# Mutating a minibinder against a formate dehydrogenase subunit

The starting design is an 85-residue minibinder that rests mainly on its fifth helix, with support from its second and fourth helices and a loop. Its target is the gamma subunit of NAD-dependent formate dehydrogenase from Celeribacter marinus, or possibly one domain of it.

Target sequence: MSATDPTDDTLSRLIARHRDCEGPLLPILHDMMEAFGHIDEGTYPQLGRALGITRAEIHGVVSFYHDFKTRPNGHHTIKLCRAEACQSVGATETQSALFDRLGLTDFGTTPDGRITVEAVYCLGLCACGPAALVDTQPRGRVSAQSLATEVGA

Starting binder: GRRRRRQRRKLKEYLRTENPKVYKMFSEKELNAMIDFALELLSAGPSGRRRVFRRMKRFFAGSVLKYLLAQGFYYEVKRNRKILS

In silico complex, binder last:
Amino acid sequence: MSATDPTDDTLSRLIARHRDCEGPLLPILHDMMEAFGHIDEGTYPQLGRALGITRAEIHGVVSFYHDFKTRPNGHHTIKLCRAEACQSVGATETQSALFDRLGLTDFGTTPDGRITVEAVYCLGLCACGPAALVDTQPRGRVSAQSLATEVGA
Amino acid sequence: GRRRRRQRRKLKEYLRTENPKVYKMFSEKELNAMIDFALELLSAGPSGRRRVFRRMKRFFAGSVLKYLLAQGFYYEVKRNRKILS
């Protein structure tokens, strides 16, 4: 048994709330939007088992209705340049400080799901290092503070 | 009657403007059936709703996704009945 995710307990209650109604997928998805603010695709296996439908069918429904989001509102992605030139001007220290500010121990997504940090190579911004992308926009001479401020952290 | 015809037009327009993906995915016959099923479900009691859902399932037997979307349309209208007023 893996450790219990608090959202997993909540999801079980939401599913059980609707077990007796016909066609419960949409009511459950709306309750998930109210409870979590988005529909995490990691819930699809549990939803599928409970309702007897496939992950692809759940994805189809979520994709066809505009009311559902699979990421929290205000989600941001930071891609940190790991090219050798950026490392020589302190990109590793910037990475470590950013992880500390965001509560990360490695590249990945923050516990609240709002910020994802990834590695990227060769942005063409080496003269302006340390470099990053915020969502899709290039940034030079970044710091942990400037990046955290830009993504509302 | 004439009230039902007005409600059908309002629901079809709602789909066309607010959910064009669903509107385009379904044939004209399927759209009309989905709308009619939703209106029947809104006026039915509990046992009547079960019978309508069984008819919906048979009508959309060729596509689980279409059946799920048709169920969802009923719940969307139920949540937002002002579409019909």
């Amino acid at each position: 048994m893996s450790a219990t995710d608090p959202t997993d307990d909540t999801l079980s209650r939401l599913i059980a709330r609707h077990r007796d109604c016909e066609g419960p997928l949409l009511p459950i998805l709306h309750d998930m939007m109210e409870a979590f603010g988005h529909i995490d695709e990691g819930t699809y296996p549990q939803l599928g088992r409970a309702l007897g439908i496939t992950r692809a069918e759940i994805h189809g429904v979520v994709s066809f209705y505009h009311d559902f989001k699979t990421r929290p509102n205000g989600h941001h992605t930071i891609k940190l340049c790991r090219a050798e030139a950026c490392q020589s001007v302190g990109a590793t220290e910037t990475q470590s400080a950013l992880f500390d500010r965001l509560g990360l121990t490695d590249f990945g997504t923050t516990p609240d799901g709002r910020i994802t940090v990834e590695a990227v190579y060769c942005l063409g911004l080496c003269a302006c290092g340390p470099a990053a992308l915020v969502d899709t926009q290039p940034r030079g001479r970044v710091s942990a503070q400037s990046l955290a401020t830009e993504v509302g952290a | 009657g004439r009230r039902r015809r007005r409600q059908r037009r309002k629901l079809k327009e709602y789909l066309r403007t607010e959910n064009p993906k669903v509107y385009k995915m379904f044939s004209e016959k399927e759209l009309n059936a989905m709308i009619d099923f939703a209106l029947e479900l809104l006026s039915a009691g509990p046992s009547g709703r079960r019978r309508v859902f069984r008819r919906m399932k048979r009508f959309f037997a060729g596509s689980v996704l279409k059946y799920l979307l048709a169920q969802g349309f009923y719940y969307e209208v139920k949540r937002n009945r002002k579409i019909l007023s």

The binder's fifth helix crosses a largely nonpolar target patch around Val61, Phe64 and Tyr65 and continues toward target residues Glu22 to His30. Its second helix leans on target Phe64, and its fourth on target Glu22.

All structures and binding outcomes here are computational estimates, and none has been measured. Each variant is made from the template, meaning the best design so far, and compared with it. Mutations always refer to the binder.

## 1. R50P and L69E

Q: Arg50 rests against target Glu22. Leu69 lies on target Val61, Phe64 and Tyr65, with a backbone hydrogen bond to the last. Is R50P with L69E a predicted downgrade?

A: Yes, a large one, and no reliable pose emerges. Proline may disrupt the fourth helix, and glutamate would put a charge on a nonpolar surface. Either could be responsible.

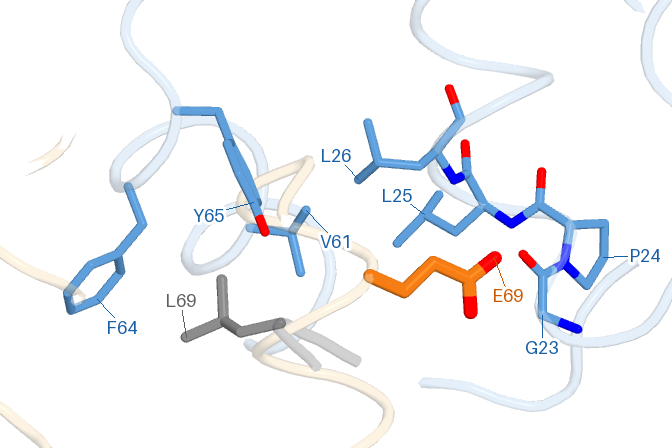
L69E, overlaid on the earlier pose near target Val61, Phe64 and Tyr65, with the old side chain gray, the new one orange and target residues blue. In every panel, a dashed line is a polar contact in that particular model; only those that persist from model to model count as bonds in the text.

## 2. G72V and F73W

Q: Gly72 only brushes target Leu26 and Tyr65, while Phe73 makes a backbone hydrogen bond to that tyrosine. If the template acquires G72V and F73W, which way does predicted binding move?

A: Sharply downward, with no dependable placement on the target. Both mutations add bulk, which may keep the helix from seating, but their effects cannot be separated.

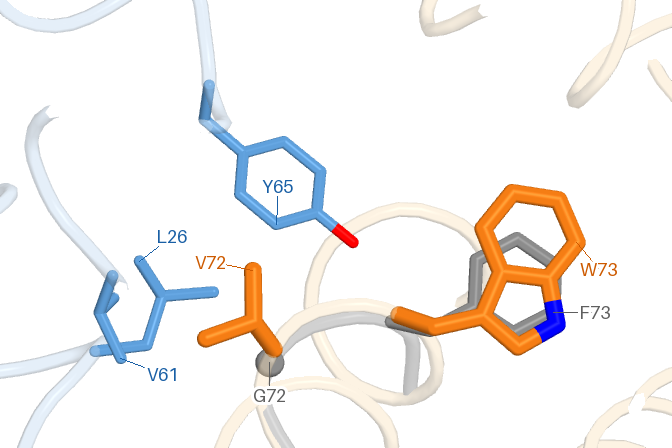
G72V and F73W with target Leu26, Val61 and Tyr65.

## 3. L69M and Y75W

Q: Leu69 covers target Val61, Phe64 and Tyr65. Tyr75 hydrogen-bonds to the backbone of target Glu22 and lies against Gly23, Leu26 and Pro27. In the model, do L69M and Y75W tighten or loosen the complex?

A: They loosen it. Trp75 keeps most of the tyrosine's contacts, reaches target Cys21 and adds a hydrogen bond to the Gly23 backbone. Met69 retains the backbone bond but packs only against target Phe64. That thinner nonpolar packing may outweigh the gains.

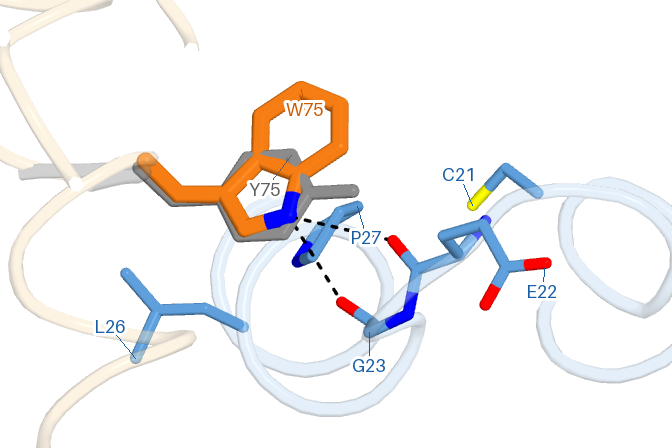
Y75W near target Cys21, Glu22, Gly23, Leu26 and Pro27, with the old binder overlaid on the new pose.

## 4. K21F and L69W

Q: Lys21 leans on target Phe64, which Leu69 also contacts along with Val61 and Tyr65. What is the predicted verdict on K21F with L69W: help, hindrance or neither?

A: A hindrance. Trp69 hydrogen-bonds to the backbone of target Gly60 but stops packing on Tyr65. Phe21 finds no lasting partner, and binder Met25 leaves target Phe64. The two larger rings may push the second helix away.

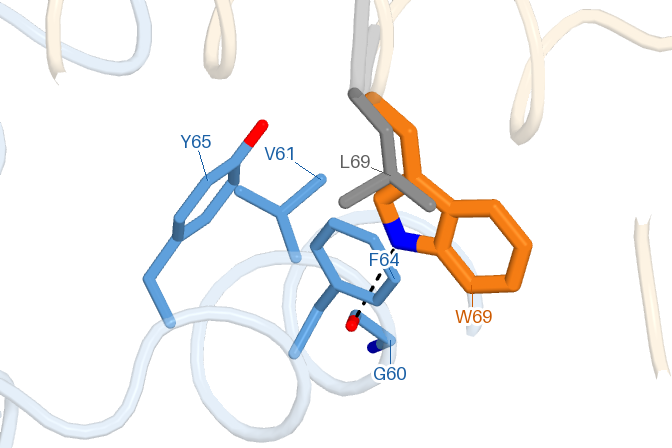
L69W with target Gly60, Val61, Phe64 and Tyr65.

## 5. L65A and R79Q

Q: Binder Leu65 sits on target Gly60 and Val61, and Arg79 on target His30. Should L65A with R79Q be avoided?

A: Yes, predicted binding drops steeply and the pose becomes uncertain. Both replacements are smaller, and one removes a positive charge facing an acidic target, but the cause remains unresolved.

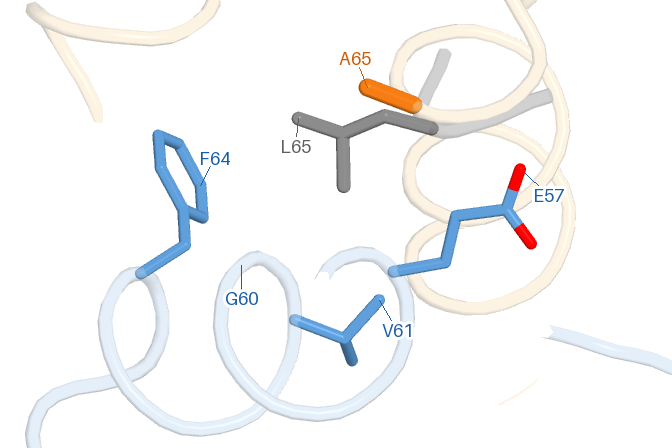
L65A with target Glu57, Gly60, Val61 and Phe64.

## 6. E18Q and N19Y

Q: Glu18 grazes target His66, and the loop residue Asn19 hydrogen-bonds to the backbone of target Phe64. Do E18Q and N19Y push predicted affinity up or down?

A: Up, and this variant becomes the template. Tyr19 spreads over target Phe64, Tyr65 and His66 and hydrogen-bonds to the histidine, while Gln18 still only grazes it. Binder Phe53 also gains contact with target Gly23. A ring that both packs and hydrogen-bonds plausibly suits this aromatic edge, though removing the charge at 18 may contribute too.

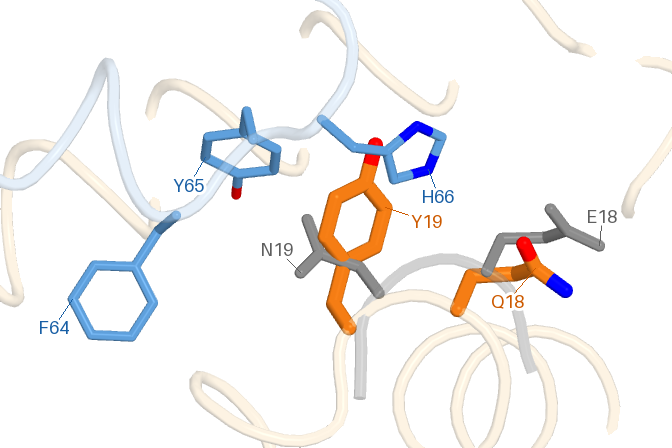
N19Y and E18Q with target Phe64, Tyr65 and His66.

## 7. L65E and F73Y

Q: Binder Leu65 now rests on target Gly60, and Phe73 keeps its backbone bond to target Tyr65. Should L65E with F73Y be considered a downgrade?

A: Yes, a large predicted downgrade. Tyr73 preserves the bond and binder Arg79 gains a salt bridge with target Asp67, but Glu65 merely skims target Phe64. Repulsion from nearby target Glu57 is one possible cause, and the added hydroxyl at 73 is another.

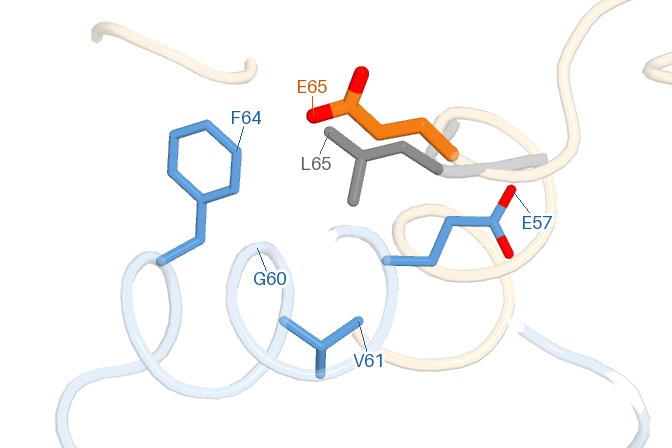
L65E with target Glu57, Gly60, Val61 and Phe64.

## 8. G72L

Q: Gly72 lightly touches target Leu26 and Tyr65. Suppose the template takes G72L alone: where does predicted binding go?

A: Far downward, and the model cannot settle on a pose. The helix probably passes so close to the target here that a leucine has no room. A residue with little contact can still matter by being small.

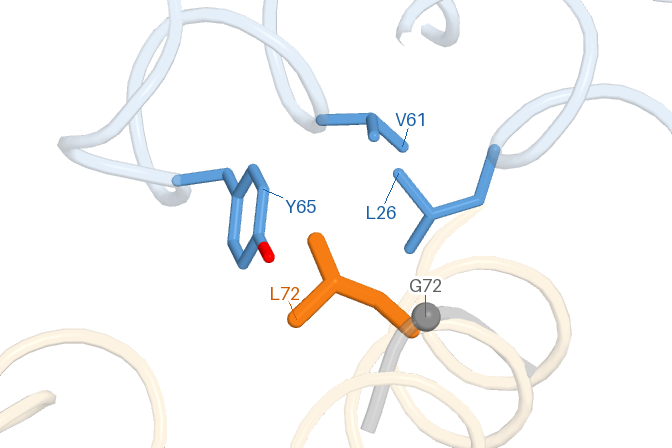
G72L with target Leu26, Val61 and Tyr65.

## 9. L68Y

Q: Leu68 nestles among target Leu25, Ile53, Glu57 and Val61. Does L68Y tighten or loosen the modelled complex?

A: It loosens it greatly. Tyr68 keeps only target Leu25 and Ile53. Binder Leu69 loses target Val61, and the fourth helix loses contacts with target Glu22 and Gly23. The long, rigid ring seems to fit this hollow poorly and shift the binder.

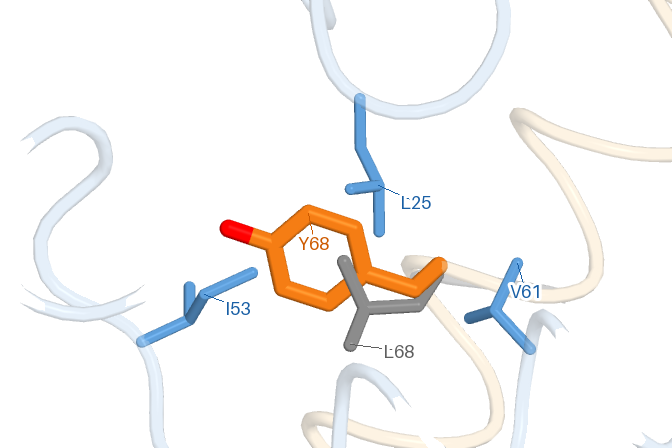
L68Y near target Leu25, Ile53 and Val61, with the old binder overlaid on the new pose.

## 10. Y75V

Q: Tyr75 packs against target Leu26 and Pro27 and hydrogen-bonds to the Glu22 backbone. Is Y75V expected to help, hinder or do neither?

A: It is expected to hinder. Val75 keeps the packing but cannot make the hydrogen bond, and the fourth helix loses contacts with the same target loop. New hydrogen bonds, from binder Tyr19 to target Asp67 and binder Glu76 to target His30, do not compensate. Tyrosine's reach and hydroxyl probably help secure that loop.

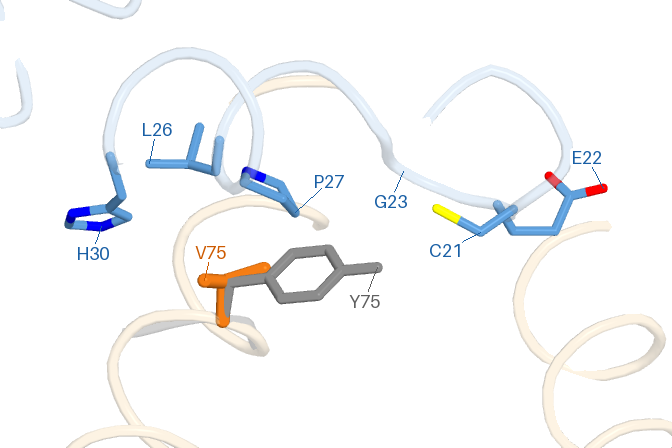
Y75V with target Glu22, Gly23, Leu26, Pro27 and His30.

## 11. V64N

Q: Binder Val64 lies against target Glu57. Should V64N be avoided?

A: No, it boosts predicted binding and joins the template. Asn64 keeps the packing and adds a hydrogen bond to Glu57; an amide probably suits a carboxylate better than valine's methyl groups do. Elsewhere, binder Tyr19 trades target Phe64 for packing and a hydrogen bond with Asp67, and binder Val22 reaches target Tyr65. The fourth helix gives up some contact with target Glu22 and Gly23.

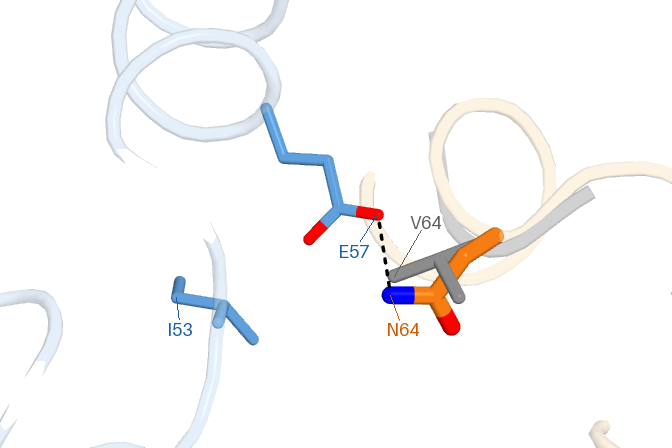
V64N with target Ile53 and Glu57.

## 12. L68E and R79Y

Q: Leu68 contacts target Ile53, Glu57 and Val61, and Arg79 contacts target His30. Do L68E and R79Y raise or lower predicted affinity?

A: They lower it sharply. Tyr79 stays on target His30, but Glu68 holds only Ile53. An acid in a nonpolar hollow beside target Glu57 is a likely liability, although losing the arginine's charge may also count.

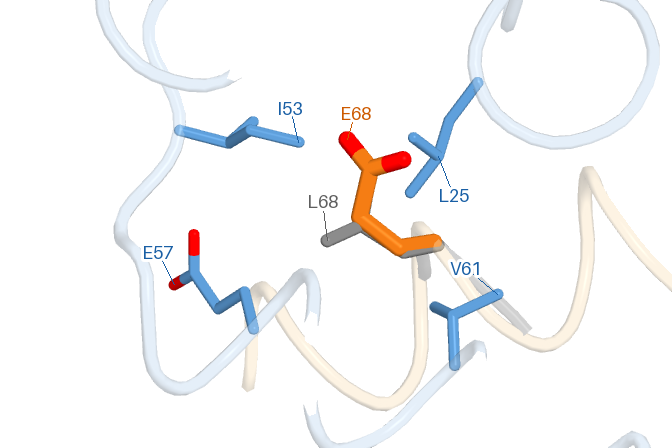
L68E with target Leu25, Ile53, Glu57 and Val61.

## 13. R50K

Q: Arg50 now has only glancing contact with target Glu22. Is R50K a downgrade?

A: No, it is predicted to be essentially a lateral move, so the template stands. Lys50 has no consistent partner, but it keeps the charge and there was little contact to lose.

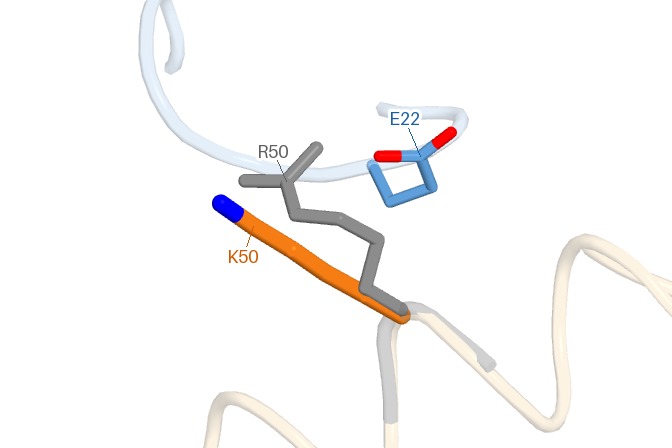
R50K with target Glu22.

## 14. T17V

Q: Thr17, in the first helix, has no lasting contact with the target. With T17V, which way would predicted binding move?

A: Probably nowhere. Val17 also stays clear of the target. Binder Glu76 is no longer close to the like charge of target Asp67, but this brings no evident benefit.

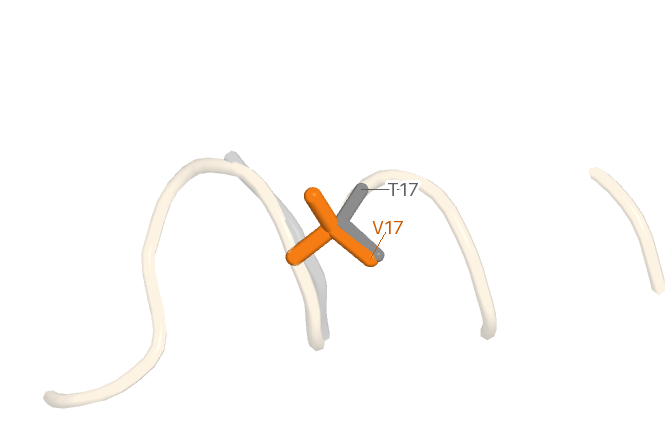
T17V, with no target residue near enough to draw.

## 15. E13R

Q: Glu13, also in the first helix, has no regular target partner. Does E13R tighten or loosen the modelled complex?

A: Neither. Arg13 finds no partner either, so the charge reversal is probably too distant to matter.

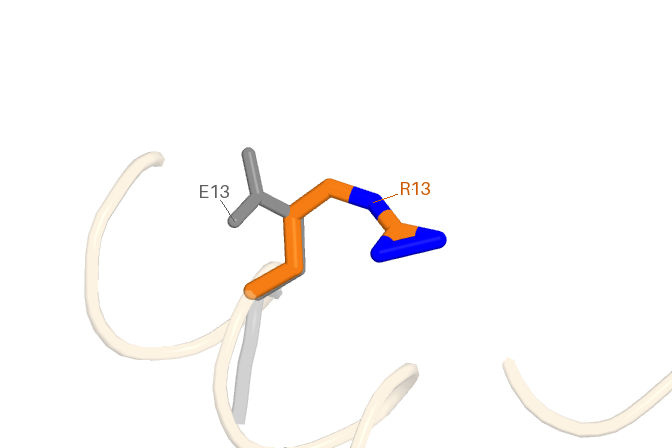
E13R, with no target residue within drawing range.

## 16. Q71Y and G72L

Q: Gln71 rests on target Gly23, and Gly72 brushes target Leu26 and Tyr65. What is the verdict on Q71Y with G72L?

A: A severe predicted hindrance, with no trustworthy pose. G72L does similar damage alone, so crowding at 72 could explain everything. Tyr71 offers no rescue, and its own effect is unknown.

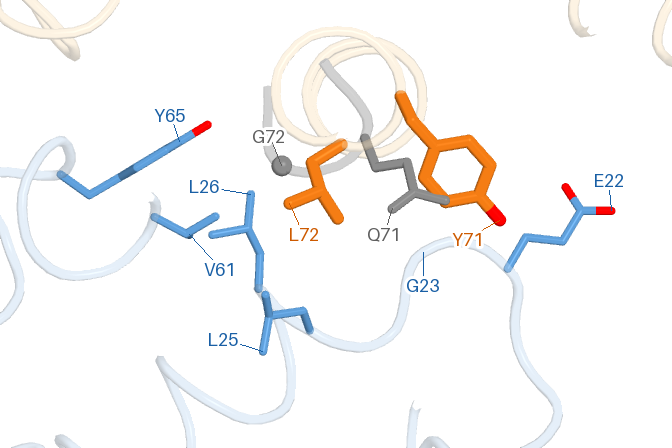
G72L and Q71Y with target Glu22, Gly23, Leu26 and Tyr65.

## 17. K82A

Q: Lys82, in the binder's tail, makes no persistent target contact. Should K82A be avoided?

A: Not necessarily; it is predicted to be neutral. Ala82 is equally uninvolved, which suggests this position lies outside the interface.

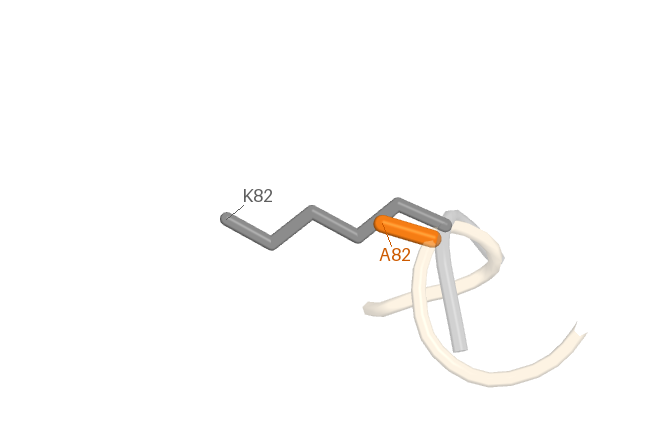
K82A, with no target residue close enough to show.

## 18. L65K

Q: Binder Leu65 packs against target Gly60. Does L65K push predicted affinity up or down?

A: Neither direction, it seems, so it is not kept. Lys65 has no stable contact. Binder Tyr19 shifts from target Asp67 back toward Phe64, and binder Arg50 regains target Glu22. Leucine thus appears dispensable in this template, so the losses in variants 5 and 7 may reflect the particular replacements or their companion mutations.

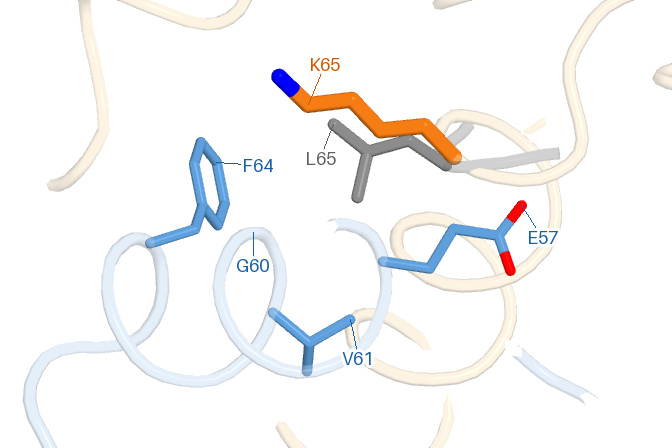
L65K with target Glu57, Gly60, Val61 and Phe64.

## 19. T17V and R50K

Q: Thr17 stands apart from the target, and Arg50 just reaches target Glu22. Is combining T17V and R50K a downgrade?

A: No, the prediction is again roughly level. Neither new side chain engages the target, consistent with each mutation's result alone.

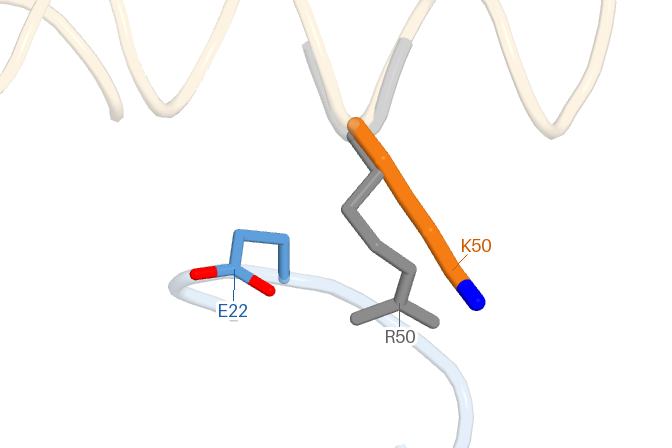
R50K with target Glu22.

## What this target wants from a binder

The best design is variant 11, which carries E18Q, N19Y and V64N. Its interface is modelled with confidence, and it is predicted to bind better than the start.

Final binder: GRRRRRQRRKLKEYLRTQYPKVYKMFSEKELNAMIDFALELLSAGPSGRRRVFRRMKRFFAGSNLKYLLAQGFYYEVKRNRKILS

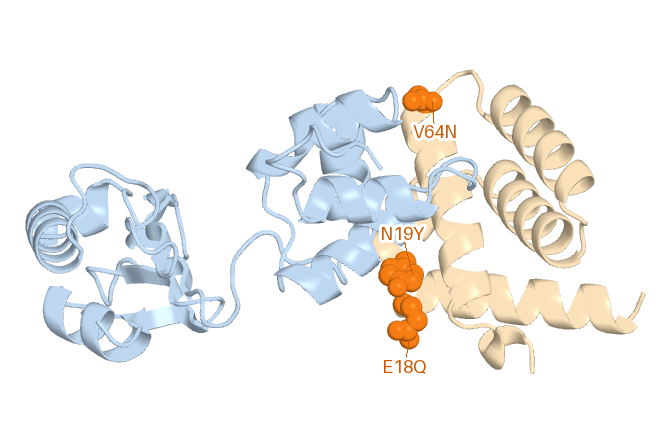
The whole final complex, with the target pale blue, the binder pale orange and the side chains that differ from the start as orange spheres.

The predictions favor a closely seated fifth helix. Leucine at binder position 68 fits against target Ile53 and Val61, and glycine at 72 appears to leave necessary room. Leucine at 69 covers target Val61, Phe64 and Tyr65; every variant replacing it fares worse, though each carries a second mutation. Binder Lys21, Val22 and Met25 also surround target Phe64, and the backbones of Leu69 and Phe73 hydrogen-bond to target Tyr65.

Around this core, the predictions favor side chains that both pack and hydrogen-bond: asparagine at 64 for target Glu57, tyrosine at 75 for the Glu22 backbone, and tyrosine at 19, tested only together with Gln18, for target Tyr65 to Asp67.

They argue against added bulk at binder positions 68 and 72 and against shortening Tyr75. Less certainly, they disfavor acids at 65, 68 and 69, which face nonpolar surface or target Glu57. Lysine is tolerated at 50 and 65, and the mutations tried at 13, 17 and 82 leave predicted binding about the same.